# Substitutions in a nanobody against a decarboxylase domain protein

The target is an oxo-4-hydroxy-4-carboxy-5-ureidoimidazoline decarboxylase domain-containing protein from Acidobacteriota.

Target sequence: MYNSHVTKKRIYNKLAWLNELPREEAIYVFTECSGSQAWAEAMADARPFPMLEQLFTRAEEMANDTDFSQIEKRLAAVLER

Starting nanobody, numbered sequentially along the chain: EVQLVESGGGLVQAGGSLRLSCAASGFNFPSAILDWYRQAPGKQRVVVASILSSGSTYYSNSVKGRFTISRDNAKNTVYLQMNSLKPEDTAVYYCAAEFAAPELLLARYWGQGTQVTVSS

Co-folded model of the target and the binder:
């Protein structure tokens, strides 16, 4: 993740947005990250994520090592858009 | 089809005010993030204001205290009230939205832009 003050504030706003989405919409966002409906549902139901660490730790717990590397990159892209 | 259509741009004297509007369709507007960006000639497009579904707002330091972003979910419209305009505010202003939907790519979508020119 890039470490500019403006970029950090946008990322925190995006985390708040992910936490506030209706469940069905959150599932669509998370499915874009992994391609797995089961993983996406689990992530949506684990909300709210108070900090980025909790978001990424939970994502890792539910993925295998190979899947998590790609999931991590795609999730970071959602936050940084 | 996702559409974002800006209006309200024009020529205004320094110290004046303008209100921009962006009419949106094709997505669940209440859950979307809505932004205003601007692009001055020869410069990159930068965010000036954002409003989340909760109503929480963000402003760049260059416009804080002078610009106000707001949304009307009943009209699927986001606004930018621009007060105390300066020549440095001259730019094309773009409405942008980010949202989640099953048949649409997760991406930021852009309007065509509206020109704001502030004369000294």
């Amino acid at each position: 993740m890039y470490n500019s003050h403006v970029t950090k504030k946008r990322i925190y706003n995006k985390l708040a947005w992910l936490n506030e989405l209706p469940r069905e919409e959150a599932i669509y966002v998370f499915t874009e990250c992994s391609g797995s409906q089961a993983w996406a549902e689990a992530m949506a139901d684990a909300r709210p994520f108070p900090m980025l660490e909790q978001l990424f730790t939970r994502a890792e717990e539910m993925a295998n090592d190979t899947d998590f590397s790609q999931i991590e990159k795609r999730l970071a892209a959602v936050l940084e858009r | 089809e996702v559409q974002l259509v800006e209006s309200g741009g024009g020529l205004v004297q320094a110290g004046g005010s303008l209100r921009l509007s962006c009419a949106a369709s094709g997505f669940n507007f209440p859950s979307a993030i809505l932004d205003w960006y601007r692009q001055a000639p020869g410069k990159q497009r930068v965010v000036v204001a954002s409003i989340l579904s909760s109503g929480s707002t963000y402003y760049s330091n260059s416009v804080k205290g002078r610009f106000t972003i707001s949304r009307d979910n009943a009209k699927n419209t986001v606004y930018l009230q621009m007060n105390s305009l300066k020549p440095e505010d001259t730019a094309v202003y773009y409405c942008a939205a980010e949202f989640a939907a099953p048949e649409l790519l997760l991406a930021r979508y852009w309007g065509q832009g509206t020109q704001v020119t502030v004369s000294s």

All structures and binding outcomes here are computer predictions, not measurements.

1. L52I changes a CDR2 leucine that rests against target Asn13 and Ala16. The mutant is predicted to bind far better and becomes the template for further substitutions. Ile52 keeps those contacts and reaches target Trp17, while binder Ser56 gains a hydrogen bond to target Asn13 and binder Tyr58 meets target Arg10. Branching closer to the backbone probably fits this helix face more snugly.

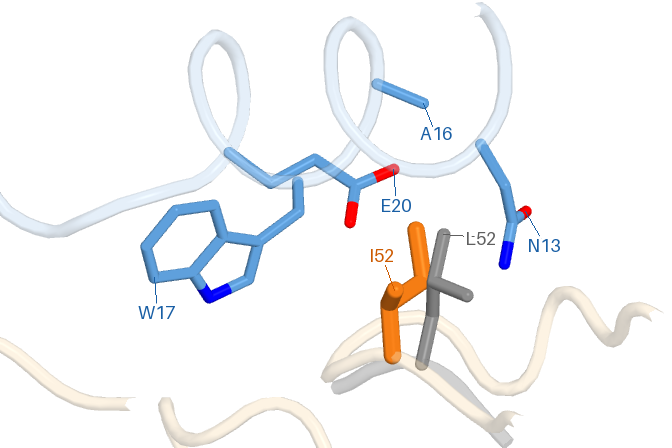
L52I beside target Asn13, Ala16, Trp17 and Glu20, with the old side chain gray, the new one orange and target residues blue. Here and below, any dashes link polar atoms that lie close in one sampled model; the description keeps to bonds found in a majority of the models.

2. I33M replaces a CDR1 isoleucine lying against target Lys14 and Trp17. Computed binding goes up, and the substitution joins the template. Met33 has the same partners, but binder Tyr58, Leu105 and Leu106 gain contacts with target Asn13, Thr31 and Trp17, respectively. A longer, unbranched side chain may let the surrounding loops settle closer.

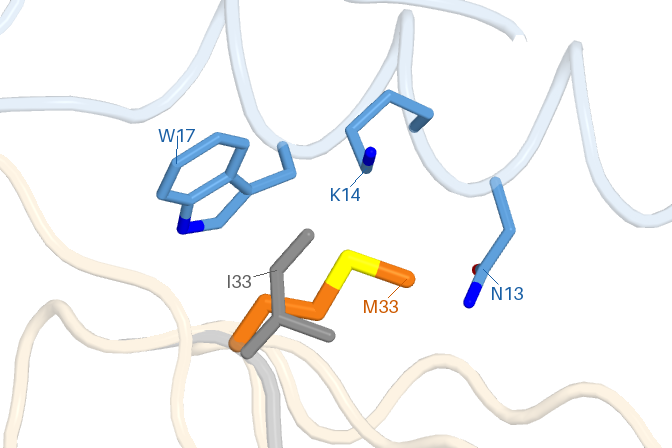
I33M with target Asn13, Lys14 and Trp17.

3. S54T adds a methyl group to a CDR2 serine whose backbone and side chain both hydrogen-bond to target Glu20. The mutant ranks lower and is set aside. Thr54 merely leans on the glutamate, and neighboring binder Ser53 loses a hydrogen bond to it too. The methyl group seems to disturb the donors arranged around the carboxylate.

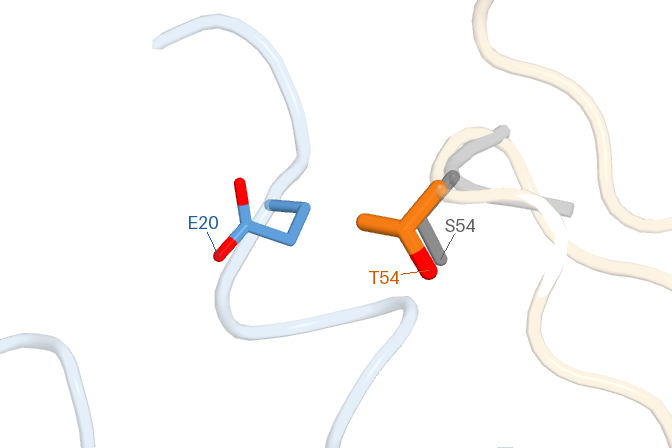
S54T with target Glu20.

4. Y58R exchanges a CDR2 tyrosine that lies across target Lys9, Arg10 and Asn13. It is predicted to weaken binding greatly, so the tyrosine stays. Of those partners Arg58 retains only Asn13, and binder Tyr37 loses its hydrogen bond to target Arg10. A positive charge is probably unwelcome beside this basic patch, and new CDR3 backbone bonds to target Tyr28 do not compensate.

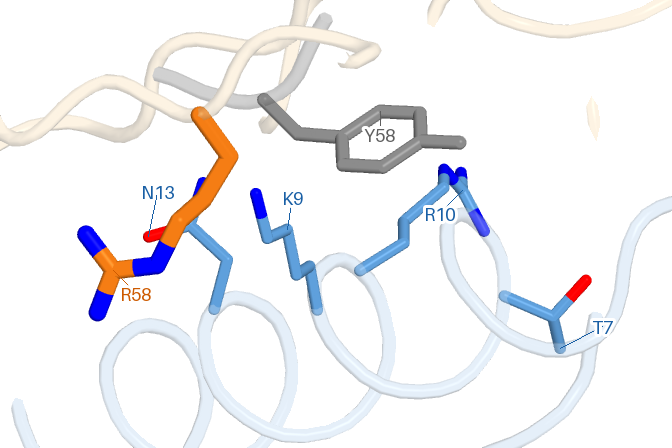
Y58R with target Thr7, Lys9, Arg10 and Asn13.

5. S31D+S54G alters CDR1 Ser31, which hydrogen-bonds to target Glu25 and through its backbone to target Trp17, along with CDR2 Ser54, the partner of target Glu20. The pair is predicted to bind worse and is dropped. The backbone bonds survive, but the hydroxyl bonds vanish, and Asp31 lies against target Pro22 and the like-charged Glu25. Repulsion or the missing bonds could be responsible; neither substitution can be blamed alone.

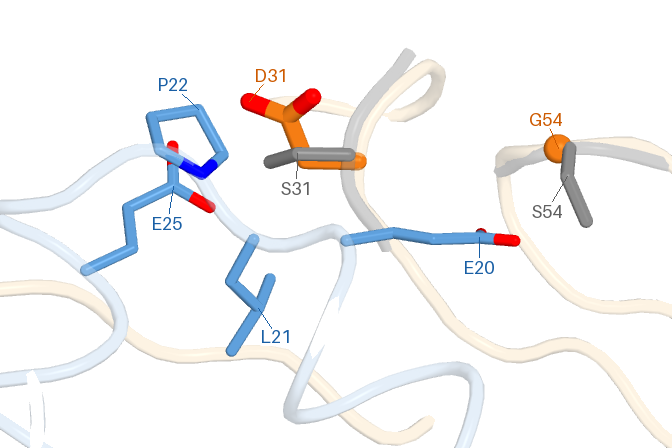
S31D+S54G with target Glu20, Leu21, Pro22 and Glu25.

6. A101L enlarges a CDR3 alanine that only grazes target Tyr28. The substitution is predicted to be tolerated, without benefit, and is not adopted. Leu101 makes equally scant contact, suggesting that the extra bulk points mostly away from the target.

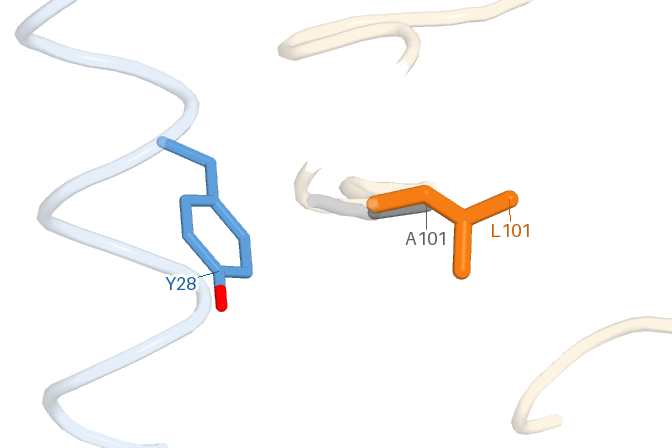
A101L with target Tyr28.

7. S56D puts a carboxylate where a CDR2 serine hydrogen-bonds to target Asn13. Computed binding is about the same, and the template stands. Asp56 hardly reaches the asparagine, so the lost bond apparently contributes little, as is common for polar contacts that water can replace.

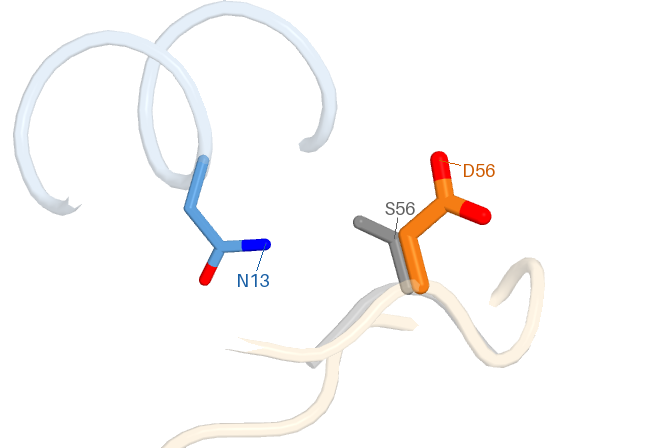
S56D with target Asn13.

8. E98I replaces the CDR3 glutamate that forms salt bridges with target Lys14 and Arg81. This mutant ranks far lower and is discarded. Ile98 rests against target Trp17 and Arg81, while binder Ala100 and Leu105 lose touch with target Tyr28. Nonpolar packing appears to be a poor exchange for charge pairing between these basic residues.

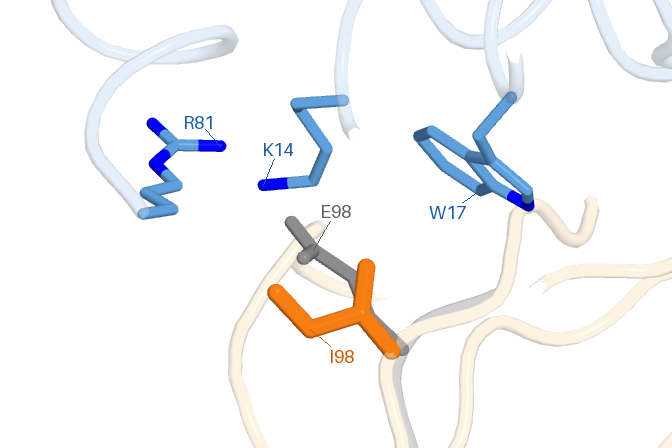
E98I with target Lys14, Trp17 and Arg81.

9. S54Y places an aromatic ring at the CDR2 serine that hydrogen-bonds to target Glu20. It is predicted to be very damaging, and serine is retained. Tyr54 keeps the backbone bond and lies against the glutamate, but the side-chain bond is gone, as are the contacts of binder Leu105. Tyrosine's hydroxyl probably sits too far out to stand in for serine's.

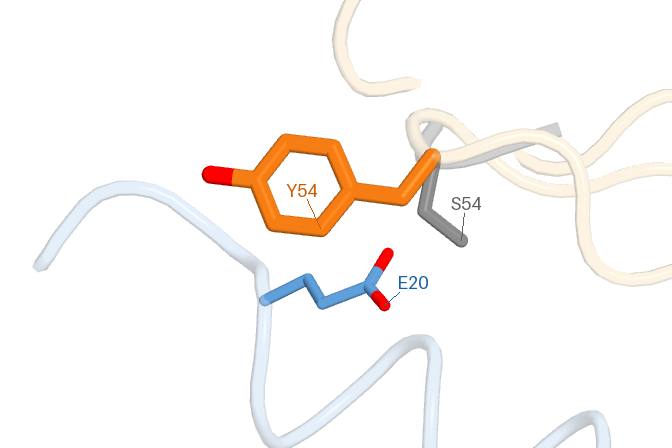
S54Y with target Glu20.

10. S31M+A100S changes CDR1 Ser31, bonded to target Trp17 and Glu25, and CDR3 Ala100, which touches target Glu25 and Tyr28. Computed binding goes down sharply, and neither is kept. Met31 meets target Pro22 but loses the Glu25 bond. Ser100 bonds to that glutamate's backbone but leaves Tyr28, and binder Leu105 disengages. Both a lost hydroxyl and looser CDR3 packing may contribute.

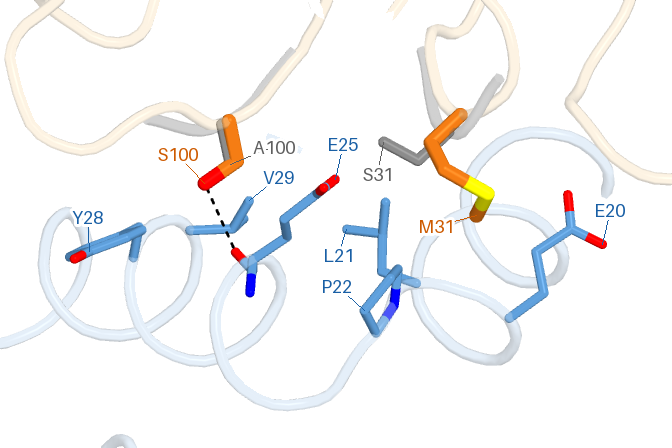
S31M+A100S with target Glu20, Pro22, Glu25 and Tyr28.

11. A32L lengthens a CDR1 alanine in marginal contact with target Trp17. The mutant is predicted to bind much worse, leaving the template unchanged. Leu32 gains no contact, while binder Tyr37 loses its bond to target Arg10 and binder Tyr58 slips off target Asn13. The local contacts do not explain this, though crowding within the nanobody is possible.

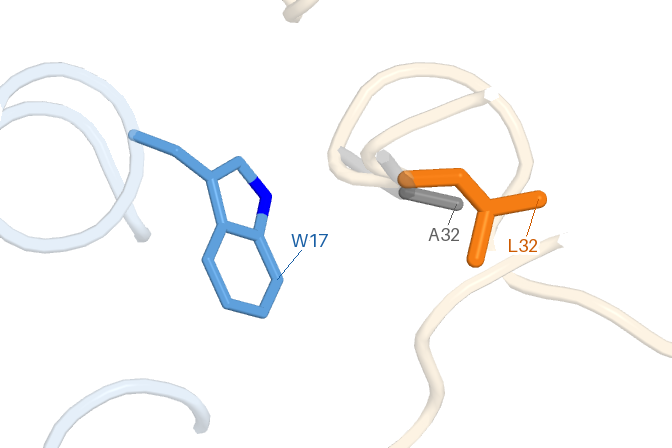
A32L with target Trp17.

12. S56V makes nonpolar the CDR2 residue that hydrogen-bonds to target Asn13. It ranks about level with the template and is not carried forward. Val56 only brushes the asparagine. Together with the aspartate mutant, this suggests that position 56 is fairly indifferent to the chemistry of a small side chain.

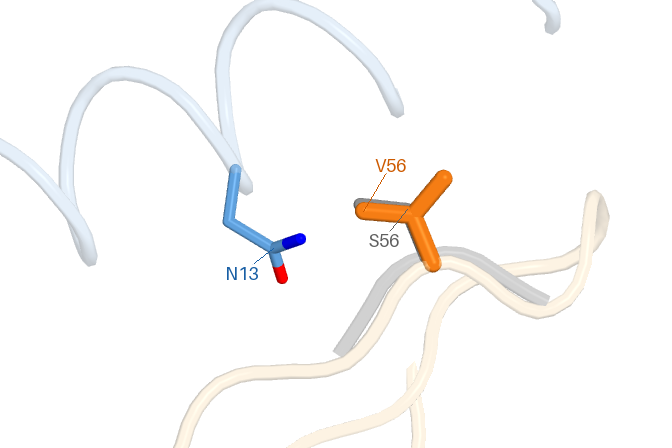
S56V with target Asn13.

13. S54F+L106E alters the CDR2 serine bonded to target Glu20 and a CDR3 leucine nestled among target Trp17, Val29, Glu32, Val78 and Arg81. The combination is predicted to weaken binding severely and is rejected. It cannot be placed reliably on the target, so its contacts are unknown. Plausibly, Phe54 lacks a needed hydroxyl and Glu106 brings charge into a largely nonpolar site, but their effects are not separated.

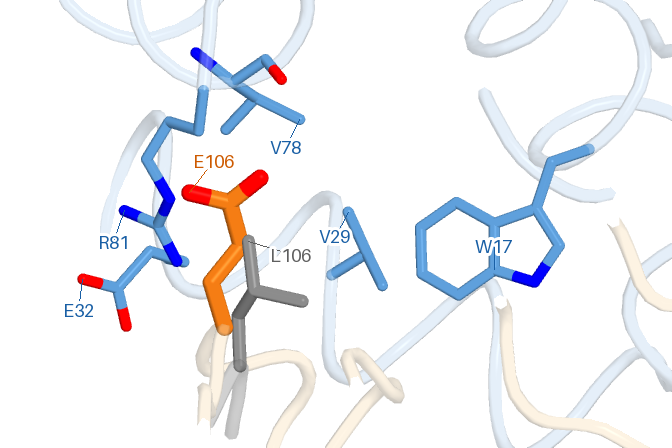
L106E, overlaid on the template's pose, with target Trp17, Val29, Glu32, Val78 and Arg81.

14. L105R+R108W changes two CDR3 residues. Leu105 lies on target Tyr28, Thr31 and Glu32, while Arg108 touches target Arg81, bonds to its backbone and sits near the like charges of target Arg10 and Lys14. The mutant ranks lower and is not kept. Arg105 finds no stable partner, and Trp108 touches Arg81 without the bond. These losses may outweigh any relief of repulsion.

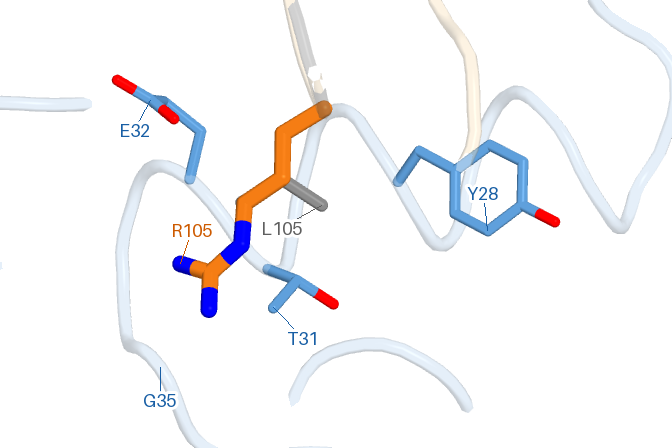
L105R with target Tyr28, Thr31, Glu32 and Gly35.

15. R108D reverses the charge of that CDR3 arginine, which contacts target Arg81 and lies near target Arg10 and Lys14. Computed binding drops steeply, so arginine remains. Asp108 makes no lasting target contact, and binder Ala100 and Leu105 lose some packing. Although the charge looks complementary, aspartate is probably too short to use it and cannot donate arginine's hydrogen bond.

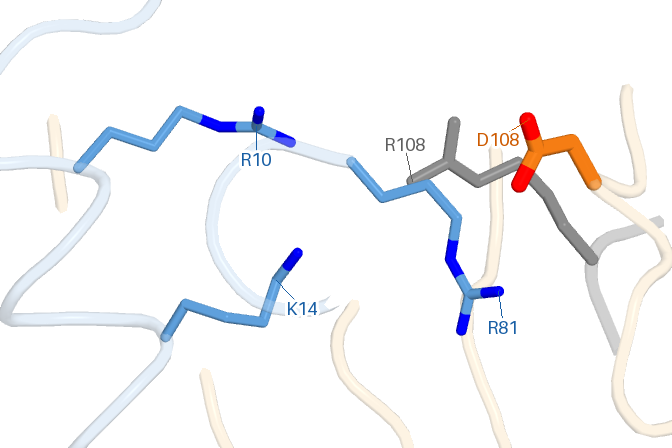
R108D with target Arg10, Lys14 and Arg81.

16. Y58D substitutes an acid for the CDR2 tyrosine on target Lys9, Arg10 and Asn13. The change is predicted to be tolerated, with no clear gain, and the template keeps tyrosine. Asp58 still touches Lys9 and Arg10 and hydrogen-bonds to target Thr7, while the backbone of binder Thr57 bonds to target Lys9 and Asn13. These polar contacts may offset the missing ring, with a charge that suits the patch better than arginine's.

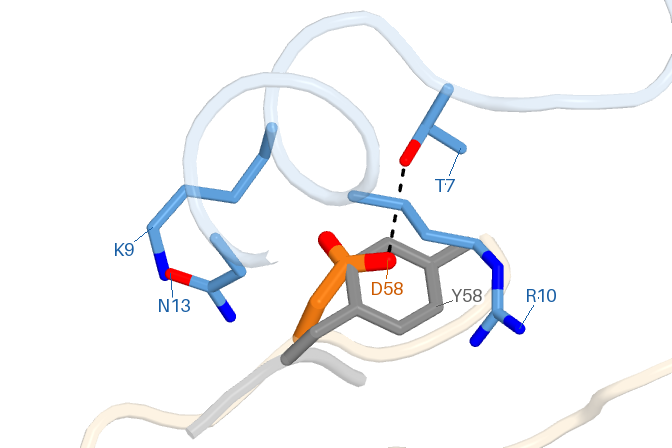
Y58D with target Thr7, Lys9, Arg10 and Asn13.

17. M33W+A100H introduces rings at CDR1 Met33, against target Lys14 and Trp17, and CDR3 Ala100, against target Glu25 and Tyr28. The pair is predicted to be highly damaging and is dropped. No dependable model of the complex emerges. One or both rings may be too large for the available space.

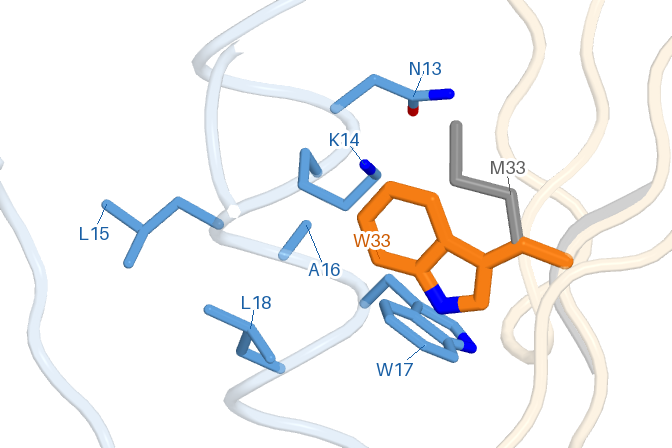
M33W, overlaid on the template's pose, with target Asn13 through Leu18.

18. M33F+A101S changes the same CDR1 methionine on target Lys14 and Trp17, plus the CDR3 alanine at the edge of target Tyr28. It is predicted to strengthen binding, and both substitutions enter the template. Phe33 keeps methionine's partners and adds target Arg10, although binder Tyr58 leaves target Asn13. Ser101 remains peripheral. A flat ring could pack well against tryptophan and the aliphatic stems of lysine and arginine, but neither substitution is tested alone, so the gain belongs to the pair.

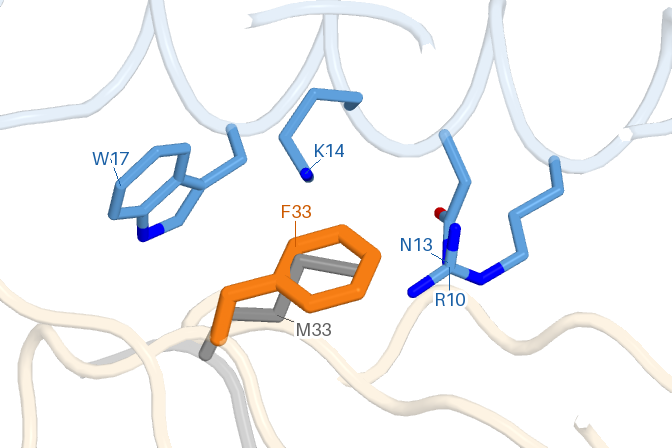
M33F with target Arg10, Asn13, Lys14 and Trp17.

19. S50Q extends a CDR2 serine that hydrogen-bonds to target Arg10. The mutant ranks far lower, and the template is retained. Gln50 has no consistent target contact, and Arg10 also loses its packing with binder Phe33 and its salt bridge with binder Asp35. The longer side chain probably displaces the arginine from this cluster.

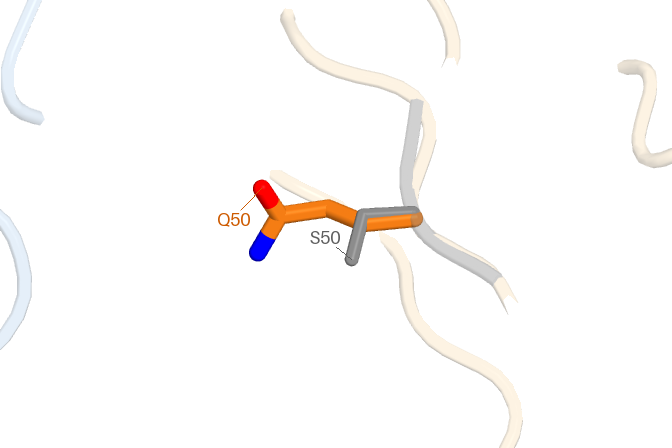
S50Q, with the template overlaid on the mutant's pose and no target residue near enough to draw.

The best design overall carries I33F+L52I+A101S relative to the starting nanobody and is predicted to bind far better than it.

Final sequence: EVQLVESGGGLVQAGGSLRLSCAASGFNFPSAFLDWYRQAPGKQRVVVASIISSGSTYYSNSVKGRFTISRDNAKNTVYLQMNSLKPEDTAVYYCAAEFASPELLLARYWGQGTQVTVSS

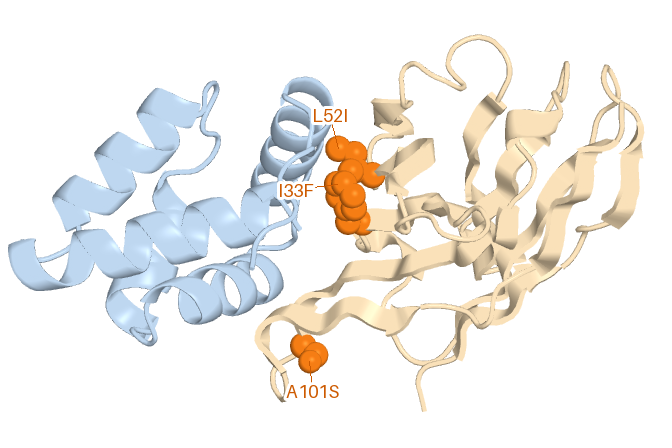
The final complex, with the target pale blue, the binder pale orange and side chains that differ from the start as orange spheres.

The predictions favor a binder that covers the target helix around Trp17 with well-fitted nonpolar side chains: isoleucine at 52, and methionine or, in the best combination, phenylalanine at 33. Around these they favor Glu98 between target Lys14 and Arg81, a small Ser50 joining binder Asp35 and Tyr37 at target Arg10, and Ser54 at target Glu20. Arg108 is best retained despite its basic neighbors. Paired substitutions suggest, less firmly, keeping Ser31 at target Glu25 and the nonpolar CDR3 residues Ala100, Leu105 and Leu106.

Binder positions 56 and 101 appear permissive, and 58 accepts tyrosine or aspartate. The predictions disfavor added bulk at 32, 50 or 54, positive charge at 58, loss of the acid at 98 and a short acid at 108.